# Reading a Protein Interface One Change at a Time

The target is an SRPBCC domain-containing protein from Oceaniradius stylonematis. The binder covers a surface made mostly from two helical stretches. One runs through the target's Ala60, Asp63, Val64 and Trp65; the other runs from His173 through His177, Thr180 and Leu181 to Glu183, Ala184 and Ala185. Beside them lie a loop with Leu67, Glu69 and Arg70, a strand with Phe71, Ala72 and Leu73, and Gln93 in another loop. It is a mixed surface: greasy patches broken up by acidic, basic and polar groups.

Target sequence: MRCLPNCSPTRPRPQRRIMVTHPNESASAPDDDSSATAFTIDRVFDAPVDLVWRCFTEKAHVDVWMLPERFALIEQDADVSVGGKWWSKMRDQSDGAEWHVGGTYREVVQNQRLVFTHRWTKTPSGGGGSEHLIAIDFEARHGKTHMRFVMSGLPDTGSRDGHREGWAQTLGHLEQHLATLAEAAR

The binder is a 67-residue minibinder that meets this surface mainly with three strands and their neighboring loops.

Starting design: MSLEELLKELRKYVKKVQLRPRYGGIVIYYIDEGKAYAVAIFEKDPEKLKEKIKKWLEKLLKKIKKR

Co-folded model of the target and the binder:
């Protein structure tokens, strides 16, 4: 799966997709933003909102779940505050290549909303591609957490579909992590 | 001590240890003051992994004793 990091009509990128994402299946959803530059993922987590929030904002949790299955984490960190920076360094397990990504938090509203920028800073073909925006809303309902994940600023439909697939897989890891935490708490 | 012996000792104090055999390391799930936590230790070198686990366990045991 591949993201085109910087598309213009006069200088197309030779690289088509990011290999960090789930294999080849694209979701086609009626409630999805049909813009070529954005997608939405809605999830209901069987966990209270404060635990889900900690899973997005505490390094110890993020280290466990927030990477695609194909990758091993080298290192990541975040200053989860408005203007704070975050970054992640990952190694593709299939070929050993390093992928680096990072950004800056724009909104941090505890248990309600995270907004941060997202840019690939190192890939096998270079870095410094397009900047994307991730906005995540959380809502407590009936002892569970409803989450809306929106990623925008993607350069084309191939990048959008690749990132959607990768984030859907990664959010599946969060579901598994939350289930394990609940089991451990018993 | 061996890695296996160290993991056996670790399991006395934590709820679950998940091994990461292909790319090394472990994930530790534990309870602190009634809340569930996790920590990931990524390391391919078995000797360095043992050192990291020992340091983490030592810190946990100091916290338990302090109560």
């Amino acid at each position: 799966m591949r993201c085109l990091p910087n598309c213009s009509p006069t200088r197309p990128r030779p690289q088509r997709r990011i290999m960090v994402t789930h294999p080849n299946e694209s979701a086609s959803a009626p409630d999805d933003d049909s813009s070529a530059t954005a997608f939405t993922i809605d999830r209901v987590f069987d966990a209270p909102v404060d635990l889900v929030w900690r899973c997005f904002t505490e390094k110890a949790h993020v280290d466990v779940w927030m990477l695609p299955e194909r990758f091993a984490l080298i290192e990541q960190d975040a200053d989860v505050s408005v203007g704070g920076k975050w970054w992640s360094k990952m190694r593709d397990q299939s070929d050993g290549a390093e992928w680096h990504v990072g950004g800056t938090y724009r909104e941090v509203v505890q248990n309600q909303r995270l907004v941060f920028t997202h840019r690939w800073t190192k890939t096998p073909s270079g870095g410094g591609g397009s900047e994307h925006l991730i906005a995540i809303d959380f809502e407590a309902r009936h002892g569970k957490t409803h989450m809306r994940f929106v990623m925008s600023g993607l350069p084309d439909t191939g990048s959008r579909d690749g990132h959607r697939e990768g984030w859907a897989q990664t959010l599946g890891h969060l579901e598994q992590h939350l289930a394990t935490l609940a089991e451990a708490a018993r | 001590m061996s890695l296996e012996e160290l993991l056996k000792e670790l399991r006395k104090y934590v709820k679950k240890v998940q091994l990461r055999p292909r790319y090394g390391g472990i994930v530790i799930y534990y309870i602190d003051e009634g809340k569930a936590y996790a920590v990931a230790i990524f390391e391919k070198d078995p000797e360095k992994l043992k050192e990291k686990i020992k340091k983490w366990l030592e810190k946990l045991l100091k916290k338990i004793k302090k109560r």

In the starting model, the binder's Tyr29 hydrogen-bonds to the target's His177 and packs against His177, Thr180 and Leu181. Val27 rests on Val64, Ile31 on Ala185, Ala40 on Asp63 and Val64, and Phe42 on Asp63 and Leu73. Every structure and every binding outcome here comes from computation; none was measured in a laboratory.

Each candidate below is compared with the incumbent, the best design so far.

## Candidate 1: Q18L + Y23A

As a variant of the incumbent, Q18L + Y23A is predicted to be a stronger binder of the target, so both changes carry forward. Gln18, in strand 1, only grazes the target's Thr180; Leu18 packs against Glu183 and Ala184. In a nearby loop, Tyr23 sits on Ala72 and Gln93, whereas Ala23 rests on Arg70. The new model also shows the binder's Arg20 in a salt bridge with Glu183, and Arg22 hydrogen-bonding to the backbone of Val64. Greasy Leu18 probably suits Ala184 better than glutamine does, but the two changes came together and cannot be credited separately.

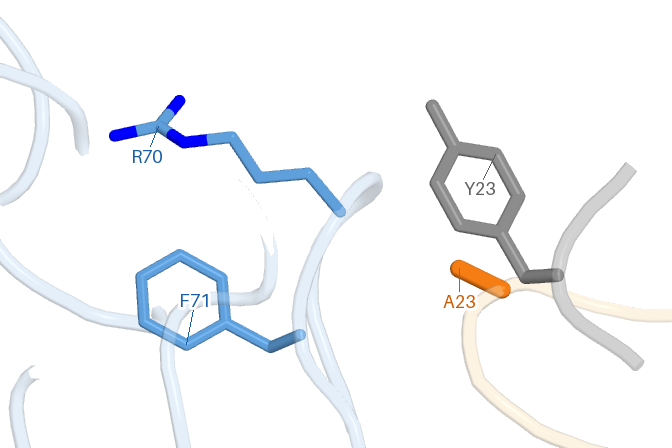
Close-up of Y23A near the target's Arg70 and Phe71, with the old side chain gray, the new one orange, the target's residues blue, and the old binder laid onto the new pose. Each close-up shows one of several predicted models, with close polar atoms joined by dashes; only those that persist from model to model count as bonds in the text.

## Candidate 2: A40G

Under A40G, the interface with the target is predicted to become weaker, and the incumbent stays. Ala40 lies in strand 3, where its small methyl group packs on the target's Asp63 and Val64. Glycine has no side chain to offer there, which may be part of the reason. The variant has no dependable modelled pose, however, so its new contacts cannot be read.

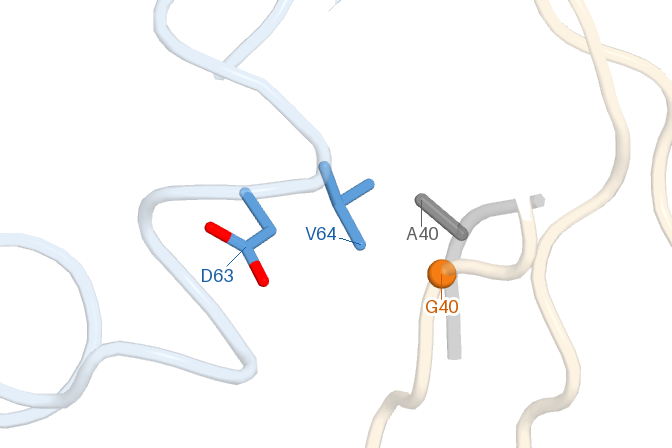
Close-up of A40G beside the target's Asp63 and Val64.

## Candidate 3: R22Y + A38L

Binding after R22Y + A38L is predicted to be much weaker, so neither change is kept. Arg22, in strand 1, hydrogen-bonds through its side chain to the backbone of the target's Val64. Ala38, in strand 3, lightly touches Ala60, Val64 and His177. The variant's placement on the target is too uncertain to show what replaces these contacts. Tyrosine lacks arginine's positive charge, and leucine is bulkier than alanine, but this pair alone cannot say which change matters.

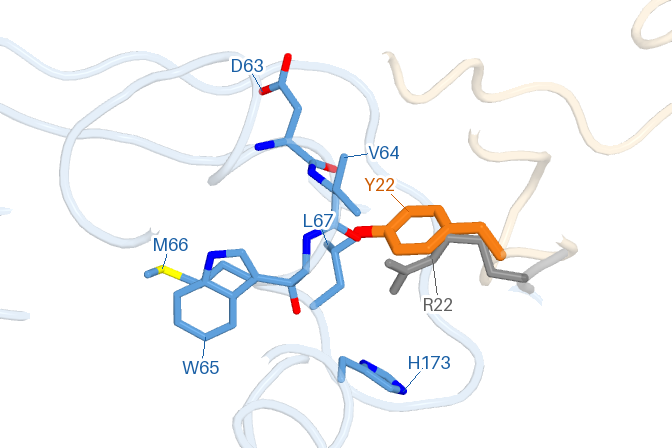
Close-up of R22Y near the target's Asp63, Val64, Trp65, Met66, Leu67 and His173, with the variant laid onto the earlier design's pose.

## Candidate 4: A36P

Engagement of the target by the A36P variant is predicted to wane, and the incumbent remains. Ala36, in strand 3, makes only light contact with the target's Leu181, so little side-chain contact is at stake. Proline restricts the backbone and cannot donate a backbone hydrogen bond, which may disturb the strand. That is an inference, since no trustworthy pose is available for the variant.

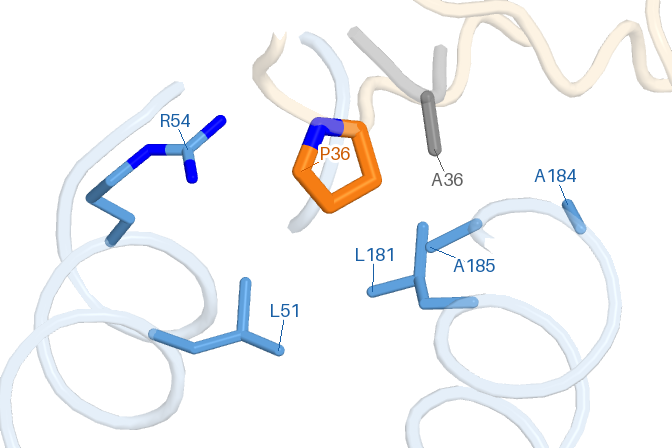
Close-up of A36P near the target's Leu51, Arg54, Leu181, Ala184 and Ala185.

## Candidate 5: Y29V

As a variant of the incumbent, Y29V is predicted to be a far weaker binder of the target, and it is set aside. Tyr29, in strand 2, both hydrogen-bonds to the target's His177 and packs on His177, Thr180 and Leu181. Valine is greasy but smaller, and its side chain cannot form a hydrogen bond. Losing that polar contact is a likely contributor, although the variant's own pose is not modelled with confidence.

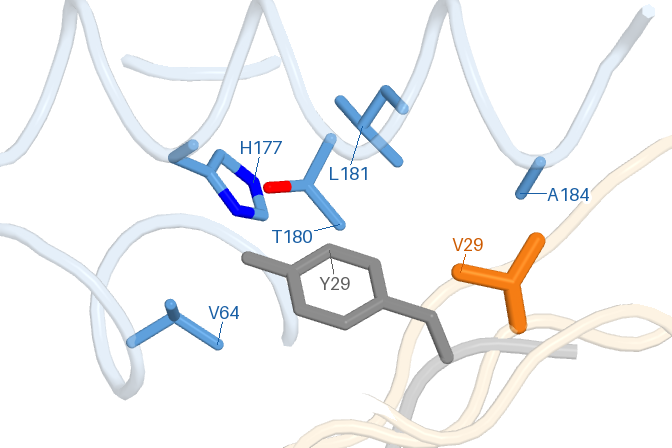
Close-up of Y29V near the target's Val64, His177, Thr180, Leu181 and Ala184, with the variant laid onto the earlier design's pose.

## Candidate 6: R22E + A38I

Under R22E + A38I, the interface with the target is predicted to become much weaker, so the incumbent stands. At position 22, a positive side chain that hydrogen-bonds to the backbone of the target's Val64 gives way to a negative one. With the target's acidic Asp63 close by, that reversal looks unfavorable. At position 38, isoleucine adds bulk where alanine lightly touches Ala60, Val64 and His177. The model gives no reliable view of the new contacts, and the two effects cannot be separated.

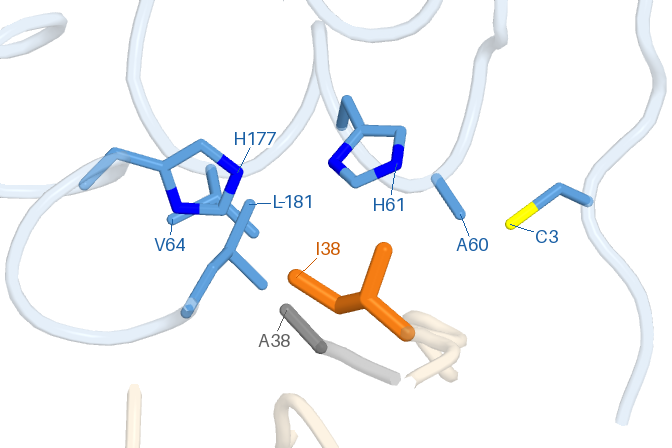
Close-up of A38I near the target's Cys3, Ala60, His61, Val64, His177 and Leu181.

## Candidate 7: R22Y

Binding after R22Y is predicted to be much weaker, and Arg22 stays in place. This candidate isolates a change already seen in a pair: tyrosine at position 22 is enough for a large predicted loss even with Ala38 untouched. Arginine's hydrogen bond to the backbone of the target's Val64 is the contact at risk. Tyrosine can also hydrogen-bond, but it has no positive charge and a different shape. What it actually touches is unclear, because the pose is uncertain.

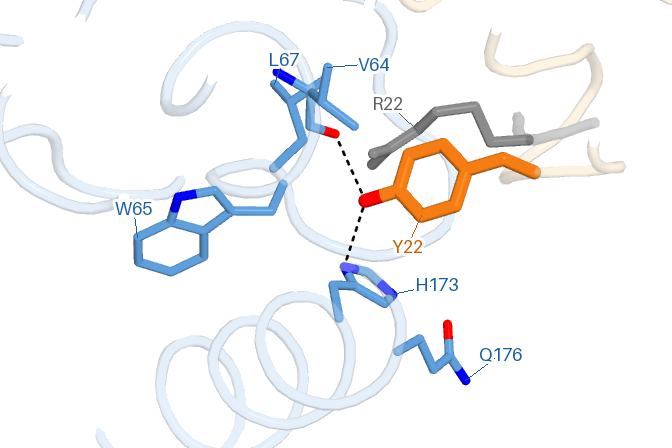
Close-up of R22Y near the target's Val64, Trp65, Leu67, His173 and Gln176.

## Candidate 8: K44S

Engagement of the target by the K44S variant is predicted to intensify greatly, so Ser44 joins the incumbent. Position 44 sits in a loop at the margin of the interface. Lysine barely reaches the target's Gln93, and serine does no more. The change swaps a long, charged side chain for a short, polar one, but the contacts do not explain so large a predicted gain.

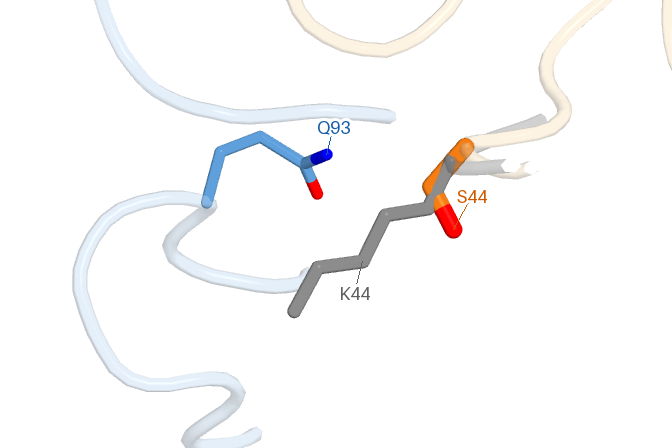
Close-up of K44S beside the target's Gln93.

## Candidate 9: Y29W

As a variant of the incumbent, Y29W is predicted to be a far weaker binder of the target, and Tyr29 is retained. This is an instructive case, because Trp29 keeps the hydrogen bond to the target's His177 and still packs on His177, Thr180 and Leu181. The one recorded loss is elsewhere: the binder's Ala40 no longer packs on Asp63. Tryptophan's larger ring system may fit less well, but the contacts account for little of the drop.

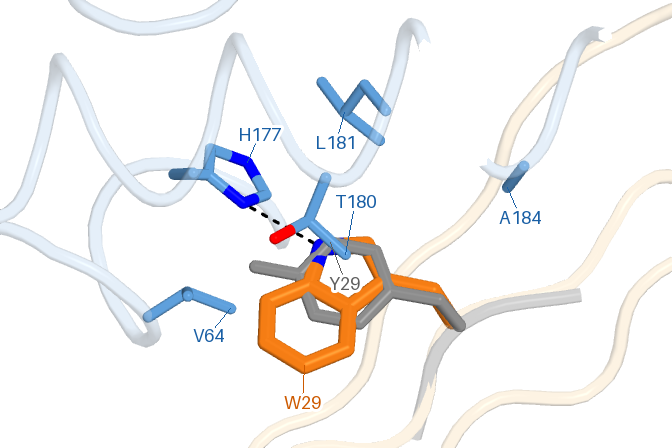
Close-up of Y29W near the target's Val64, His177, Thr180, Leu181 and Ala184.

## Candidate 10: Y37V

Under Y37V, the interface with the target is predicted to become stronger, and Val37 carries forward. Tyr37, in strand 3, has no steady contact with the target; Val37 just brushes Leu181. Around it, the binder's Arg22 gains a hydrogen bond to His173, and Ala36 now packs on Leu181. The benefit may therefore be largely indirect, with the smaller side chain letting its neighbors settle better.

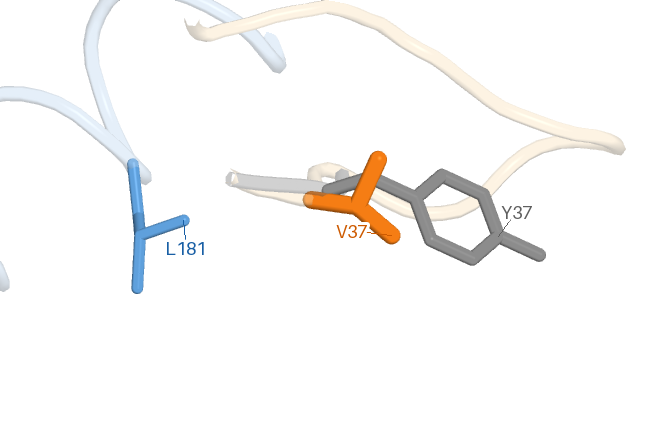
Close-up of Y37V beside the target's Leu181.

## Candidate 11: R20T + A38V

Binding after R20T + A38V is predicted to be much weaker, so the incumbent is unchanged. Arg20, in strand 1, packs on the target's Thr180 and forms a salt bridge with Glu183; uncharged Thr20 cannot form that bridge and makes no steady contact. Val38, in strand 3, gains packing on Ala60, His61 and His177, where Ala38 made only light contact. The whole pose shifts, and Leu18 loses its packing on Glu183. The lost charge pairing is a reasonable suspect, but the two changes remain tangled.

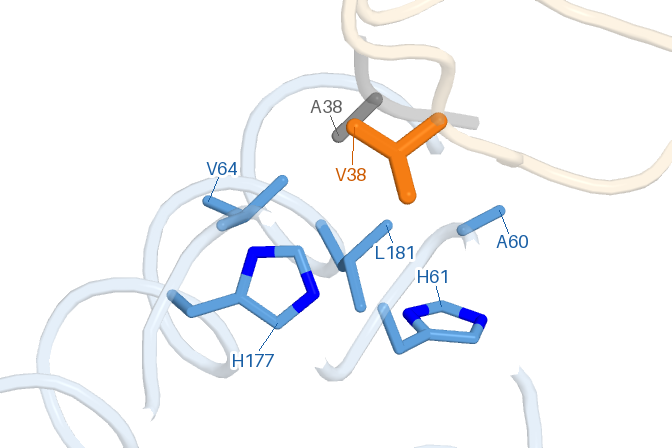
Close-up of A38V near the target's Ala60, His61, Val64, His177 and Leu181.

## Candidate 12: A40R + F42K

Engagement of the target by the A40R + F42K variant is predicted to wane sharply, and neither change is kept. Both positions are in strand 3. Arg40 still packs on the target's Val64 and adds a side-chain hydrogen bond to the backbone of Asp63. Phe42 packs on Leu67, Ala72 and Leu73; Lys42 gives that up for a hydrogen bond to the backbone of Ile74. Trading an aromatic ring for a charged chain beside greasy residues is probably costly, though the pair does not isolate it.

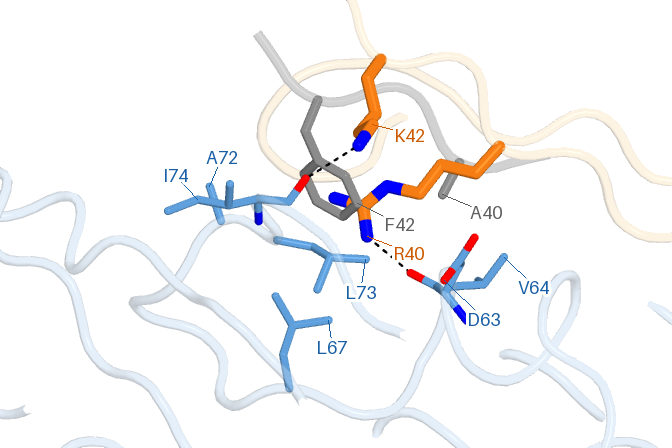
Close-up of A40R and F42K near the target's Asp63, Val64, Leu67, Ala72, Leu73 and Ile74.

## Candidate 13: R20H + R22L

As a variant of the incumbent, R20H + R22L is predicted to be a far weaker binder of the target, so both arginines stay. His20 hydrogen-bonds to the backbone of the target's Asp63 and packs on Val64, but Arg20's salt bridge with Glu183 is gone. Leu22 packs on Trp65, Leu67 and His173, yet cannot replace Arg22's hydrogen bonds to His173 and the backbone of Val64. Greasy contact seems a poor exchange for those polar ones, although the share owed to each change is unknown.

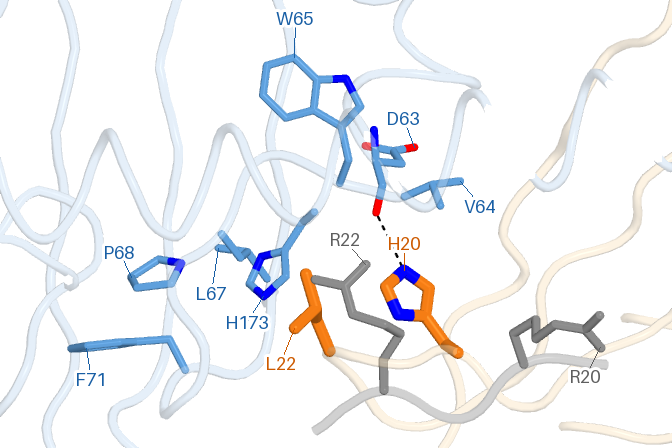
Close-up of R20H and R22L near the target's Asp63, Val64, Trp65, Leu67, Pro68, Phe71 and His173.

## Candidate 14: Y29S

Under Y29S, the interface with the target is predicted to become weaker, and Tyr29 remains. Serine is polar but small, and here it merely grazes the target's Thr180, losing both the hydrogen bond to His177 and the packing around it. The binder's Leu18 also comes away from Glu183 and Ala184. A new salt bridge between Lys16 and Glu183 does not appear to make up for the missing aromatic ring.

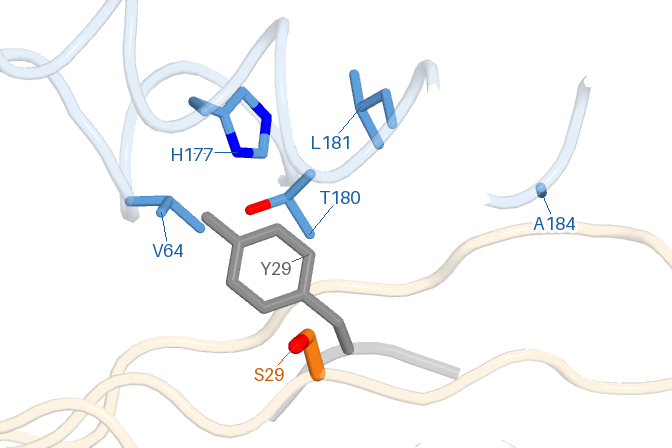
Close-up of Y29S near the target's Val64, His177, Thr180, Leu181 and Ala184.

## Candidate 15: V27F + I31D

Binding after V27F + I31D is predicted to be much weaker, leaving the incumbent as it was. Both residues are in strand 2: Val27 packs on the target's Val64, and Ile31 on Ala184 and Ala185. Phenylalanine stays greasy but is much larger, while aspartate puts a negative charge against two alanines. The charge is the more obvious mismatch, but the pose is unreliable and neither change was tried alone.

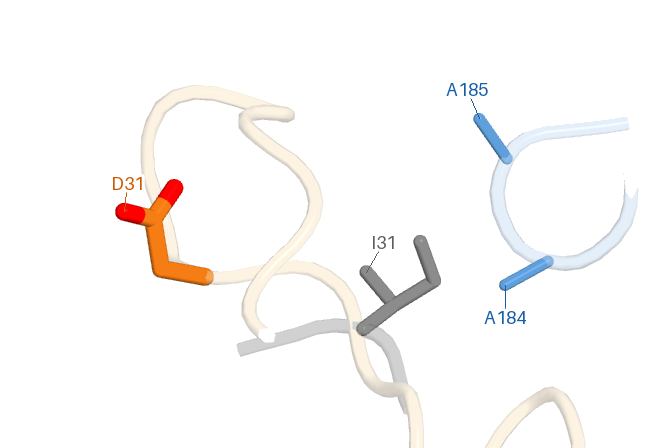
Close-up of I31D beside the target's Ala184 and Ala185, with the variant laid onto the earlier design's pose.

## Candidate 16: R22Y

Engagement of the target by the R22Y variant is predicted to wane sharply, and Arg22 is kept. The change is familiar, but the incumbent now also carries Ser44 and Val37, and this time the contacts can be read. Tyr22 hydrogen-bonds to the backbone of the target's Asp63 and packs on Val64, while both of Arg22's hydrogen bonds, to His173 and to the backbone of Val64, disappear. Contacts made by the binder's Arg20, Ala23 and Phe42 are lost too. One new hydrogen bond seems not to offset these losses.

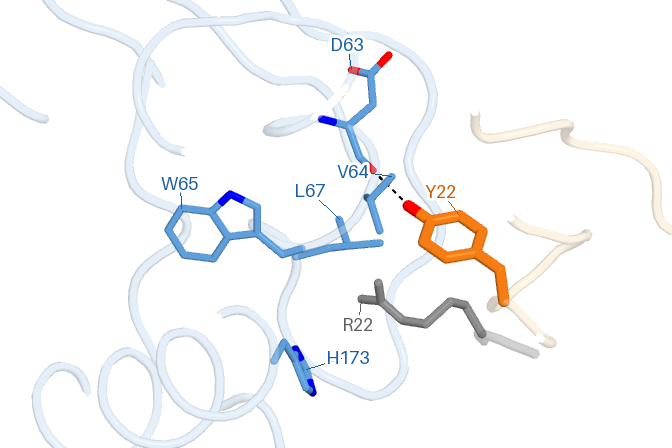
Close-up of R22Y near the target's Asp63, Val64, Trp65, Leu67 and His173.

## Candidate 17: R22F

As a variant of the incumbent, R22F is predicted to be a far weaker binder of the target, so arginine holds its place. Phe22 keeps only packing on the target's Val64. Its side chain cannot hydrogen-bond, so the links to His173 and the backbone of Val64 vanish. The pose also shifts: Lys35 and Ala36 pick up contacts with Arg54, while Arg20, Ala23 and Ala40 lose some of theirs.

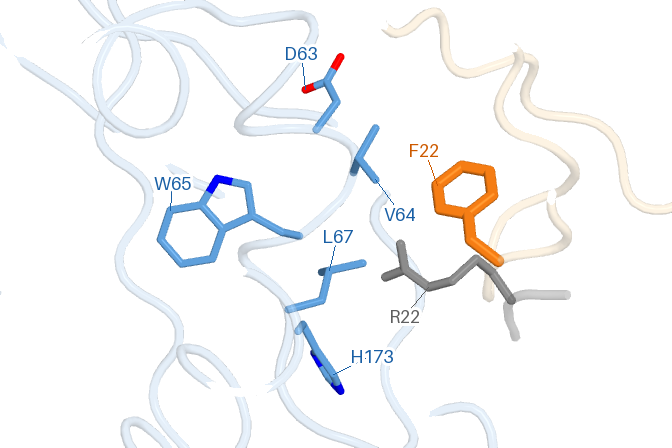
Close-up of R22F near the target's Asp63, Val64, Trp65, Leu67 and His173.

## Candidate 18: L18N

Under L18N, the interface with the target is predicted to become much weaker, and Leu18 stays. Leu18 packs on the target's Glu183 and Ala184, while Asn18 only skims Thr180. Asparagine is smaller and polar, so the loss of greasy contact with Ala184 is a plausible reason.

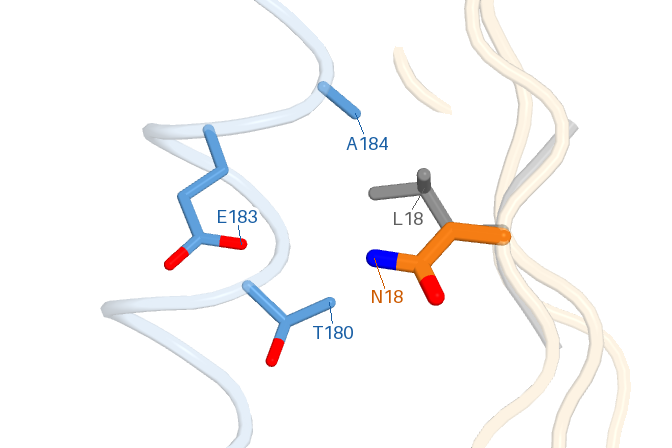
Close-up of L18N near the target's Thr180, Glu183 and Ala184.

## The best design

The best design overall is the one reached at candidate 10, which carries Q18L, Y23A, Y37V and K44S. It is predicted to bind far more strongly than the starting design, and its modelled interface is confident. In this final model, Ser44 hydrogen-bonds to the target's Gln93.

Final design: MSLEELLKELRKYVKKVLLRPRAGGIVIYYIDEGKAVAVAIFESDPEKLKEKIKKWLEKLLKKIKKR

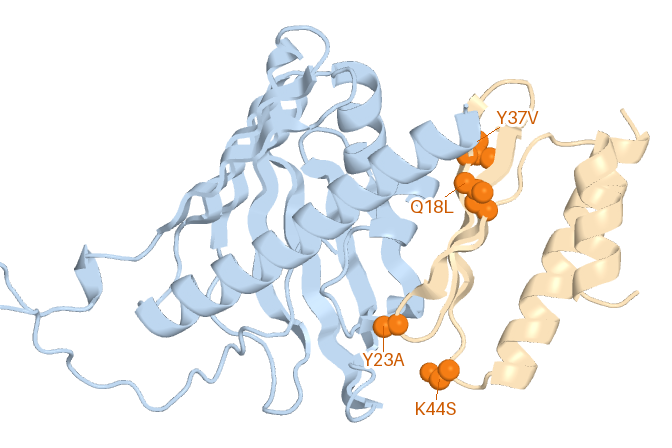
The whole final complex, with the target pale blue, the binder pale orange, and the side chains that differ from the start shown as orange spheres.

## What this target wants from a binder

The predictions favor a binder that matches the target's mixed surface patch by patch. Position 22 calls for arginine, which can reach both His173 and the backbone of Val64. Tyrosine and phenylalanine fail there on their own, and glutamate and leucine fail in pairs. Position 29 calls for tyrosine: valine and serine lose out, and even tryptophan, which keeps the same contacts, is predicted to be much worse.

Against Glu183 and Ala184, leucine at position 18 is clearly favored over asparagine; its advantage over glutamine was seen only alongside Y23A. Arginine at position 20 pairs with Glu183, and both replacements did badly, though always with a second change. At position 40, alanine is favored over glycine, while arginine was tried only with F42K. Position 36 disfavors proline.

Other lessons are softer. Phenylalanine at 42, valine at 27, isoleucine at 31 and alanine at 38 all look worth keeping, but their replacements were tested only in pairs. Valine at 37 and serine at 44 are favored over the original tyrosine and lysine, even though direct contacts explain little of either gain.

What the predictions advise against is removing the positive charge at 22, trading away the tyrosine at 29, or putting polar or charged groups where the binder meets the target's alanines and leucines. They also carry a caution: a new contact, even a hydrogen bond, does not guarantee a better interface if established ones are lost to make it.